The target is a dihydroneopterin aldolase/epimerase domain-containing protein from a Rhodospirillaceae bacterium.

Target sequence: MVCSSKVTIKDLSLEADIGSCNSKDNMQLVHLLDLSLVIDPSLVLIKNDGMELVFDYDPLIAKILQLSGECHYDTQERLLTRIIHACAGHAEIQRVTVNLRKTPVVNDGFLGLEVTVDNKYLDELRLAS

Starting minibinder sequence: GEIDINIYGPPSEEEVLRIIEELVEAMNGRVVSVTKSEDEEDVIYNVFALMYTPRGPRLWRLRVRVPKQ

The predicted pose of the binder on its target:
């Protein structure tokens, strides 16, 4: 059995301009992100107390927020792809699950897309950069 | 390689196919084929796509799950 560690971020609100929201009389859509990052357990089960010994995800969160507000996106798929690419910039990450969704939709529900990529895909992205 | 995708909300099949195309294009690829199957809970779209990499095009399988009504 392989030991694994996961960092999760849930219900992160993104200031994103996605798609054609043309209604002036409707409530404004909220875009939410769940992010799950599989990392090496050695970055969690540390021997001494120190920030240099763990995966510092704060720069990644900052980058994601920057990307979400950077420009207009015609599609959720484009922003989601850019988020995966940002995750690939951190070699510590072995597997990424990104869930990008919007609310409210029909009956106050969510409409969204969840994509999981592993190190095979992430390594391809790392070679390209 | 293989990429797992879940689409939720009440999308039509037309919307699912658009999402697939847009995601593949965003990932610098092109859809080769889409086949449809299902189980008790989901409609399953098995997508084969050519993803362009520095080493040339690579074939990737995307497994897209959409919950049934």
């Amino acid at each position: 059995m392989v030991c694994s560690s996961k960092v999760t971020i849930k219900d992160l609100s993104l200031e994103a301009d996605i798609g054609s929201c043309n209604s002036k009389d409707n409530m404004q859509l909220v875009h939410l992100l769940d992010l799950s990052l599989v990392i090496d357990p050695s970055l969690v089960l540390i021997k001494n107390d120190g920030m240099e010994l763990v995966f510092d995800y704060d720069p990644l969160i900052a980058k994601i927020l920057q990307l979400s507000g950077e420009c207009h996106y015609d599609t959720q798929e484009r922003l989601l792809t850019r988020i995966i690419h940002a995750c690939a910039g951190h070699a510590e990450i072995q597997r990424v699950t990104v869930n990008l969704r919007k609310t409210p939709v029909v009956n106050d529900g969510f409409l969204g897309l969840e994509v999981t990529v592993d190190n095979k895909y992430l390594d391809e992205l790392r070679l390209a950069s | 390689g293989e990429i797992d995708i879940n689409i939720y909300g009440p999308p039509s099949e037309e919307e699912v196919l658009r999402i697939i195309e847009e995601l593949v294009e965003a990932m610098n690829g092109r859809v080769v084929s889409v086949t449809k199957s299902e189980d008790e809970e989901d409609v399953i779209y098995n997508v084969f796509a050519l993803m362009y990499t520095p080493r040339g095009p690579r074939l990737w399988r995307l497994r897209v799950r959409v919950p049934k009504q």

All structures and outcomes here are computed predictions, and none has been measured in an experiment.

## Trial 1: Ala26→Glu

Ala26, in the binder's first helix, rests against the target's Arg78 and Thr81. Is predicted binding preserved in the Ala26→Glu variant?

Result: Preserved and greatly improved. This variant becomes the incumbent, the best design so far, on which the next change is made.

Glu26 keeps both contacts and adds a salt bridge to Arg78, while the binder's Arg18 gains one to the target's Glu77. Pairing opposite charges probably accounts for the gain.

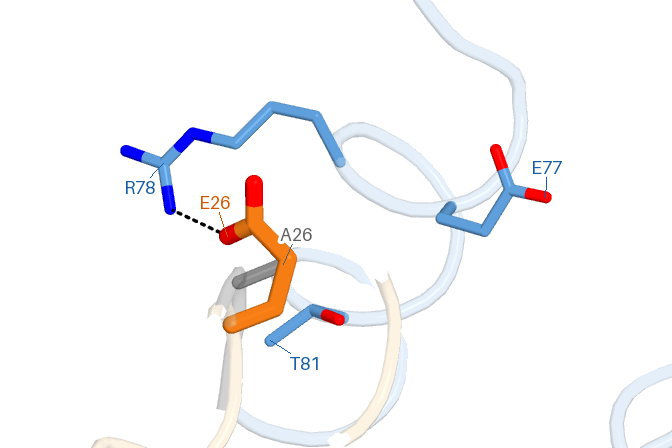
Ala26→Glu beside target Glu77, Arg78 and Thr81, with the old side chain gray, the new one orange and target residues blue. The close-ups each come from a single predicted structure, whose polar contacts are dashed; the text goes by what most predictions agree on, which may be fewer bonds.

## Trial 2: Gly1→Lys

Gly1, at the binder's N-terminus, has no steady contact with the target. Would the Gly1→Lys variant be expected to lose grip?

Result: Yes, its predicted grip loosens.

Lys1 only grazes the target's Lys120. It may bring like charges together with little packing to compensate.

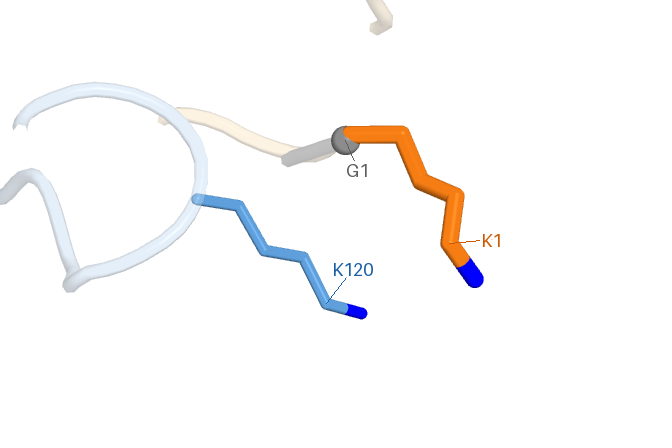
Gly1→Lys with target Lys120.

## Trial 3: Arg55→Phe

The binder's loop residue Arg55 lies against the target's Leu127. Does Arg55→Phe make the binder stick better in the model?

Result: No, predicted binding is far worse.

No reliable pose emerges, so the new contacts are unknown. A rigid ring may be a poor substitute for a flexible, positive side chain near the target's Glu124.

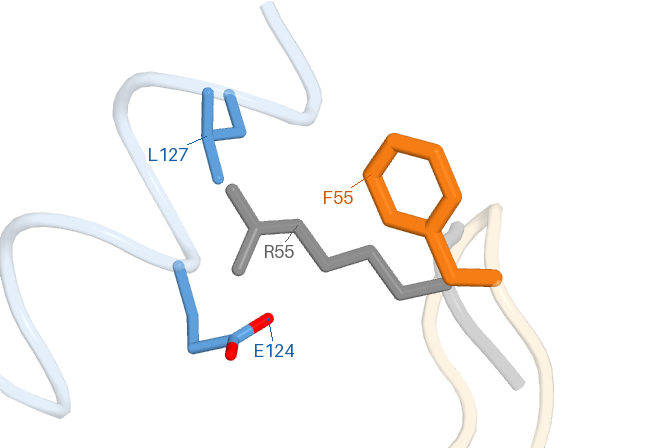
Arg55→Phe with target Glu124 and Leu127.

## Trial 4: Tyr8→Pro

Tyr8, in the binder's first strand, hydrogen-bonds to the target's Asn99 and sits against Gly112, pairing with it backbone to backbone. Does modelled binding survive Tyr8→Pro?

Result: No, it is sharply reduced.

The model cannot place this variant with confidence. Proline lacks a backbone NH and fits strands poorly, so it probably disrupts the pairing.

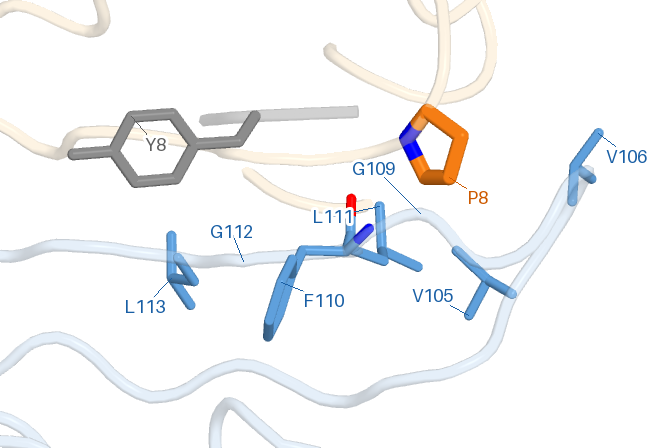
Tyr8→Pro laid onto the earlier design's pose, with target Val105, Val106 and Gly109 through Leu113.

## Trial 5: Glu26→Asp

The binder's Glu26 touches the target's Thr81 and forms a salt bridge with Arg78. Would Glu26→Asp weaken the predicted grip?

Result: Yes, greatly.

The variant has no dependable pose. Aspartate keeps the charge but has less reach and favors helices less, which may matter in this particular design.

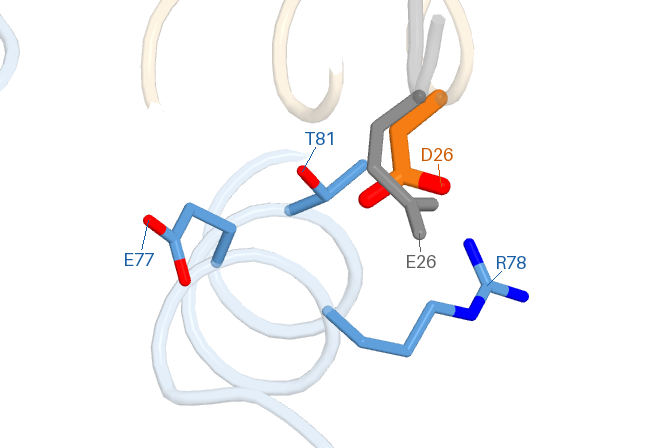
Glu26→Asp with target Glu77, Arg78 and Thr81.

## Trial 6: Tyr8→His

The binder's Tyr8 contacts the target's Asn99 and Gly112. Is Tyr8→His predicted to make it stick better?

Result: No, modelled binding is much worse.

His8 retains those interactions and also touches the target's Leu113. Elsewhere, binder Asn6 loses its hydrogen bond to target Glu114, Arg18 its salt bridge to target Glu77, and Leu23 its contact with target Leu113. The binder's Glu22 also comes near the like-charged Glu77. A more polar ring may seat the whole binder less well, though the local contacts do not explain the drop.

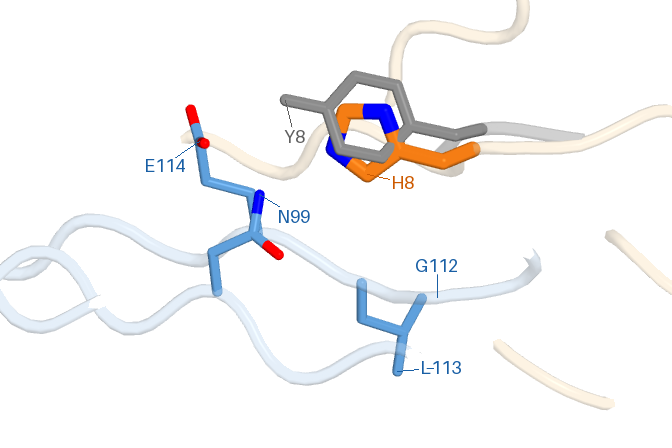
Tyr8→His with target Asn99, Gly112, Leu113 and Glu114.

## Trial 7: Trp60→Asp

Trp60, in the binder's fourth strand, leans on the target's Lys120 and Tyr121. Is computed binding preserved with Trp60→Asp?

Result: No, it falls steeply.

The binding arrangement becomes uncertain. A small carboxylate probably cannot replace the broad indole surface, even with a lysine nearby.

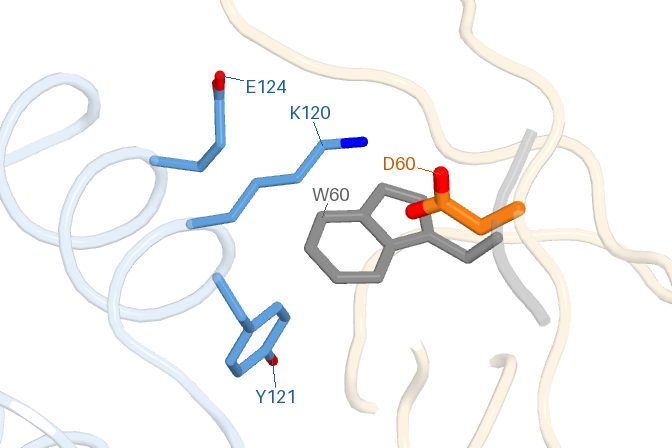
Trp60→Asp with target Lys120, Tyr121 and Glu124.

## Trial 8: Thr53→Phe

Thr53, in a binder loop, touches the target's Glu124. If the Thr53→Phe variant were made, would it lose grip?

Result: No, its grip is predicted to tighten greatly. It becomes the incumbent, carrying Glu26 forward.

Phe53 keeps the Glu124 contact and reaches the target's Tyr121. The ring likely buries nonpolar surface that threonine is too small to cover.

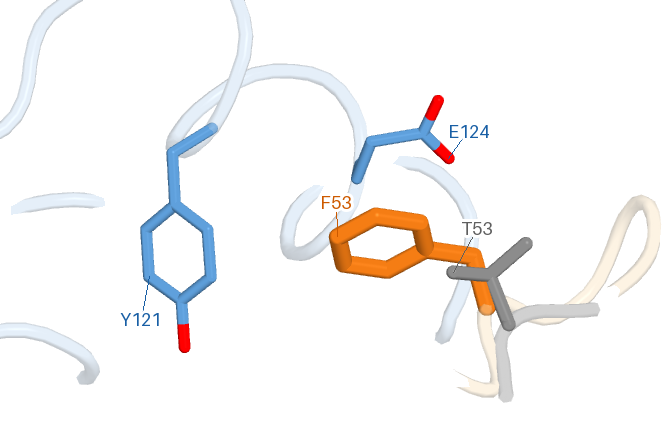
Thr53→Phe with target Tyr121 and Glu124.

## Trial 9: Met27→His

Met27, in the binder's first helix, also meets the target's Tyr121. Does Met27→His improve predicted binding?

Result: No, it makes it far worse.

No trustworthy pose is found. The spot may need methionine's pliable, nonpolar chain, which a stiff, polar ring cannot mimic.

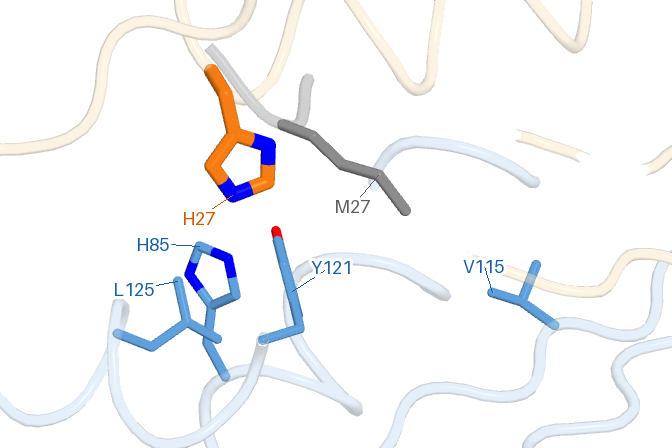
Met27→His laid onto the earlier design's pose, with target His85, Val115, Tyr121 and Leu125.

## Trial 10: Ile3→Val + Glu26→Gln

The binder's first-strand Ile3 touches the target's Val117 and Tyr121, while Glu26 contacts Thr81 and bridges to Arg78. Is binding preserved with Ile3→Val + Glu26→Gln?

Result: Yes, predicted binding is essentially preserved, and the incumbent stays.

Val3 keeps Val117 but loses Tyr121. Gln26 retains its packing and trades the salt bridge for a hydrogen bond to Arg78, and binder Pro54 gains contact with target Glu124. The charge at 26 seems dispensable here, although the two changes cannot be judged separately.

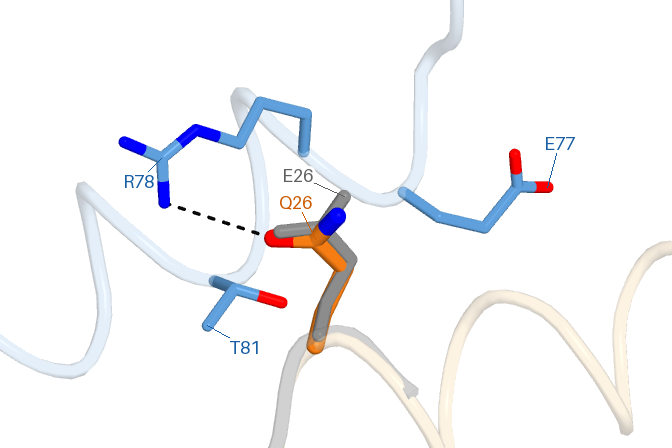
Glu26→Gln with target Glu77, Arg78 and Thr81.

## Trial 11: Ile3→Thr

The binder's Ile3 nestles against the target's Val117 and Tyr121. Would Ile3→Thr cost it grip?

Result: Yes, the computed grip loosens.

Thr3 merely brushes the target's Val115, Thr116 and Val117. Threonine is shaped like valine, so its hydroxyl is a likely liability on this nonpolar patch.

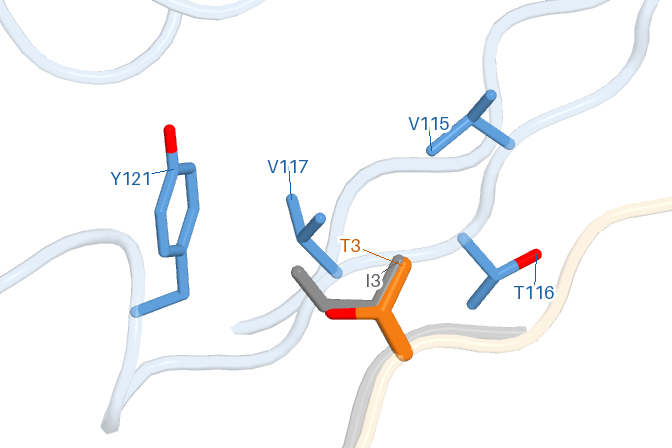
Ile3→Thr with target Val115, Thr116, Val117 and Tyr121.

## Trial 12: Ile3→Met

The incumbent still has Ile3 against the target's Val117 and Tyr121. Does Ile3→Met make it stick better?

Result: No, predicted binding stays roughly where it was, and Ile3 is kept.

Met3 reaches the same residues, suggesting that nonpolar character matters more here than exact shape.

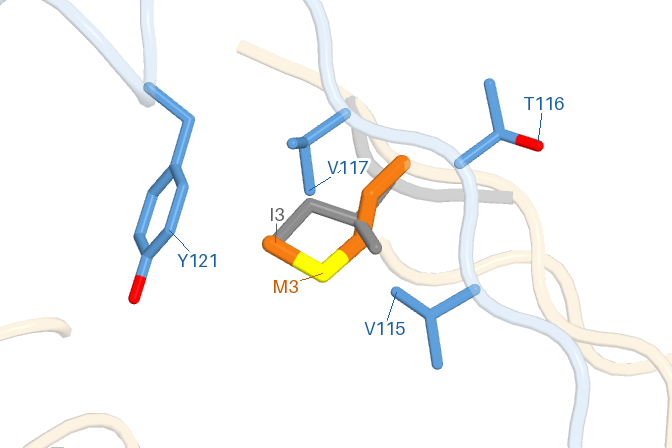
Ile3→Met with target Val115, Thr116, Val117 and Tyr121.

## Trial 13: Ile7→Tyr

Ile7, in the binder's first strand, only skims the target's Gly112 and Leu113. Does predicted binding hold up with Ile7→Tyr?

Result: No, it is greatly reduced.

The model settles on no convincing pose. Light contact need not mean spare room, and tyrosine may crowd the interface or the binder's own core.

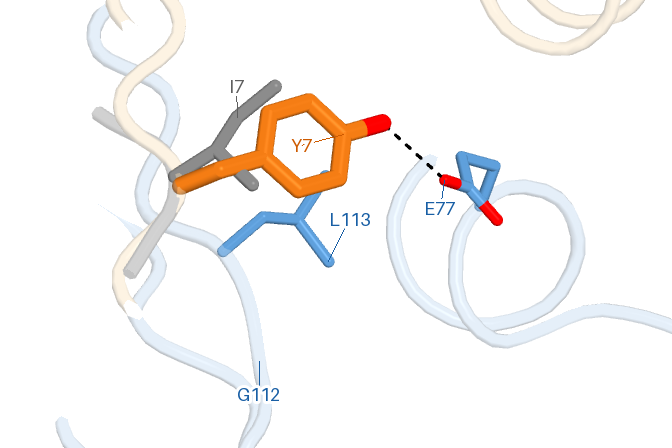
Ile7→Tyr with target Glu77, Gly112 and Leu113.

## Trial 14: Phe53→Tyr

The binder's Phe53 lies against the target's Tyr121 and Glu124. Would the Phe53→Tyr variant hold on less tightly?

Result: Yes, its modelled grip weakens.

Tyr53 keeps Glu124 but loses Tyr121. Binder Arg58 gains contact with Glu124, while Arg55 leaves the target's Leu127. The added hydroxyl probably displaces the ring from its nonpolar seat.

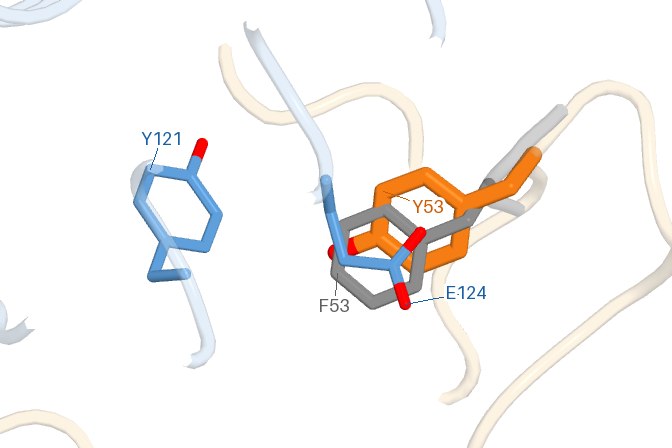
Phe53→Tyr with target Tyr121 and Glu124.

## Trial 15: Ile7→Met + Gly9→Glu

The binder's Ile7 grazes the target's Gly112 and Leu113, and Gly9, in the following loop, grazes Phe110 and Leu111. Does Ile7→Met + Gly9→Glu strengthen predicted binding?

Result: No, it weakens it severely.

Met7 now packs against Leu113 and Glu9 against Leu111, while binder Tyr8 gains packing and a hydrogen bond with target Glu114. These added contacts do not explain the loss. Placing a charge beside leucine or giving up glycine's flexibility could be costly, but neither change is tested alone.

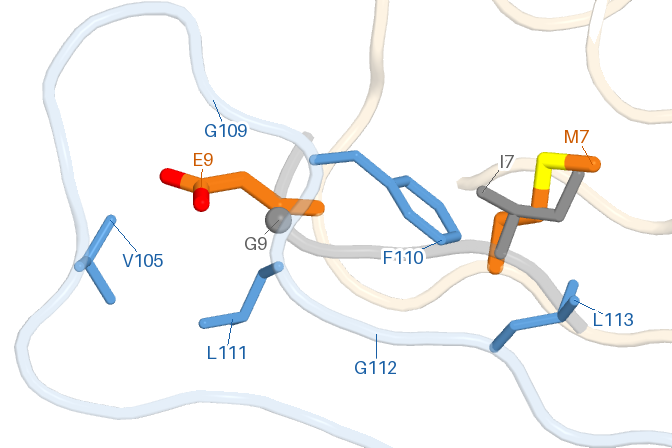
Ile7→Met + Gly9→Glu with target Val105 and Gly109 through Leu113.

## Trial 16: Tyr8→Phe + Pro11→Leu

In the incumbent, Tyr8 touches and pairs with the target's Gly112, and the loop residue Pro11 has only glancing contact with target Leu111. Is binding preserved with Tyr8→Phe + Pro11→Leu?

Result: Preserved and improved, the model predicts. Both changes join Glu26 and Phe53 in the new incumbent.

Phe8 keeps the backbone pairing and spreads across the target's Asn99, Arg101 and Phe110 through Leu113. Leu11 settles against Leu111, and binder Pro10 now meets target Val105, Val106 and Leu111, though binder Glu22 leaves target Thr75. Broader nonpolar burial is the likely benefit, and the credit belongs to the pair.

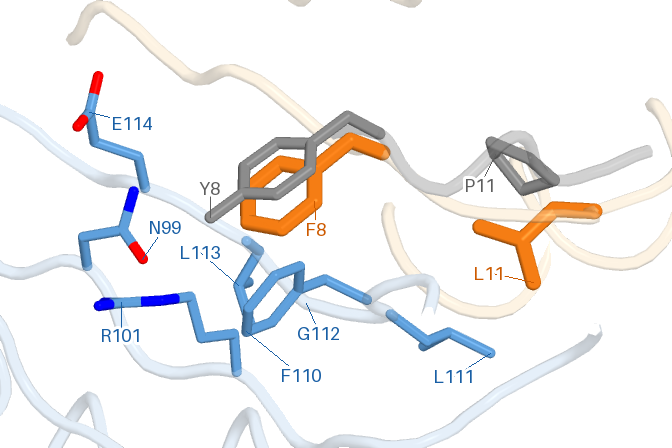
Tyr8→Phe + Pro11→Leu with target Asn99, Arg101 and Phe110 through Glu114.

## Trial 17: Phe8→Ile + Ile19→Leu

The binder's Phe8 covers the target's Asn99, Arg101 and Phe110 through Leu113, and Ile19, in its first helix, touches target Glu77. Would Phe8→Ile + Ile19→Leu loosen the grip?

Result: No, the predicted grip stays about the same, and the incumbent stands.

Ile8 keeps the backbone pairing and most contacts, losing Asn99 and Leu111. Leu19 just brushes the target's Glu77 and Leu113, and binder Pro10 loses its packing. This suggests that neither a ring at 8 nor Pro10's contacts are essential in this combination.

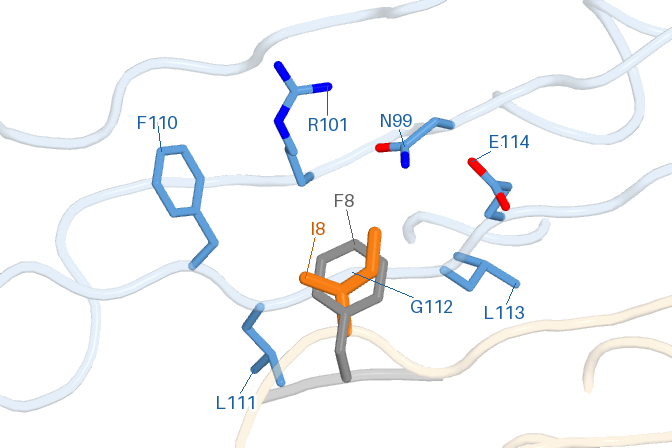
Phe8→Ile with target Asn99, Arg101 and Phe110 through Glu114.

## Trial 18: Pro54→Ala

Pro54, in a binder loop, rests on the target's Leu127 and Ala128. Does Pro54→Ala help the binder stick?

Result: No, computed binding is roughly unchanged, so Pro54 stays.

Ala54 keeps only Ala128. The lost contact probably matters little, perhaps because the neighboring Arg55 also reaches Leu127.

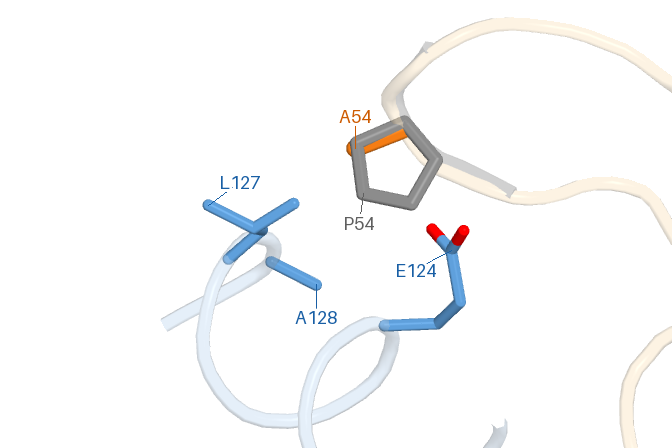
Pro54→Ala with target Glu124, Leu127 and Ala128.

## Trial 19: Glu26→Asp

The incumbent's Glu26 touches the target's Glu77, Arg78 and Thr81, with a salt bridge to Arg78. Is predicted binding preserved when Glu26→Asp is made in this background?

Result: Yes, essentially preserved. The incumbent keeps Glu26.

Asp26 still touches Arg78 and Thr81, but hydrogen-bonds to Arg78's backbone in place of the salt bridge, and binder Ile19 loses contact with Glu77. The same change was very damaging in trial 5. The additions since then, Phe53, Phe8 and Leu11, may anchor the binder well enough to absorb it.

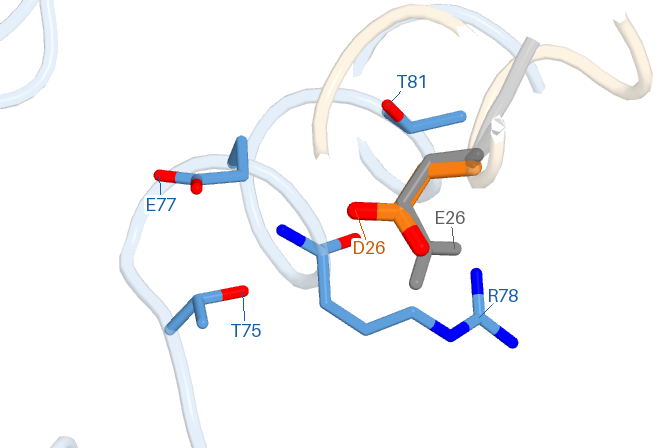
Glu26→Asp with target Thr75, Glu77, Arg78 and Thr81.

## The best design

The best design comes from trial 16 and carries Tyr8→Phe + Pro11→Leu + Ala26→Glu + Thr53→Phe. It is predicted to bind far better than the starting design, with a confidently modelled interface.

Final sequence: GEIDINIFGPLSEEEVLRIIEELVEEMNGRVVSVTKSEDEEDVIYNVFALMYFPRGPRLWRLRVRVPKQ

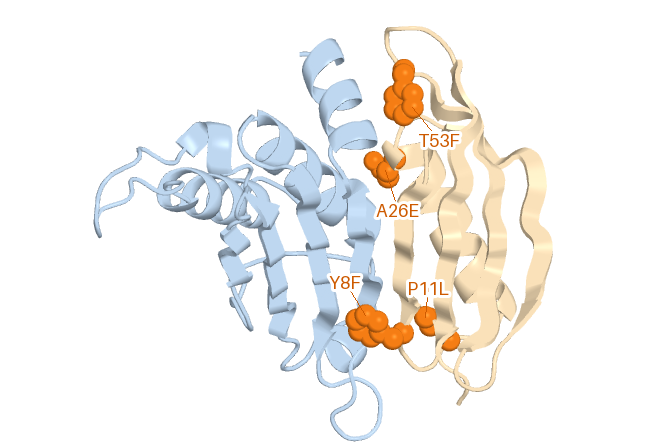
The final complex, with the target pale blue, the binder pale orange and side chains that differ from the start as orange spheres.

## What does this target want from a binder?

The predictions favor a strand whose residues 4, 6 and 8 pair with the backbone of the target's Thr116, Glu114 and Gly112. Along it, they favor nonpolar side chains: isoleucine or methionine at 3, and phenylalanine at 8 together with leucine at 11. Isoleucine at 8 is tolerated alongside Leu19.

Around the target's Tyr121, they favor nonpolar bulk from the binder's Met27, Phe53 and Trp60, with Arg55 retained beside target Leu127. Position 54 also accepts alanine. Facing the target's Arg78, glutamate is the most dependable choice at binder position 26, while glutamine and aspartate hold up only in later backgrounds.

The predictions disfavor lysine at binder position 1, threonine at 3, tyrosine at 7, Met7 combined with Glu9, proline or histidine at 8, histidine at 27, tyrosine in place of Phe53, phenylalanine at 55 and aspartate at 60. The recurring pattern is to keep the strand pairing intact and keep polar groups off the nonpolar contact surfaces.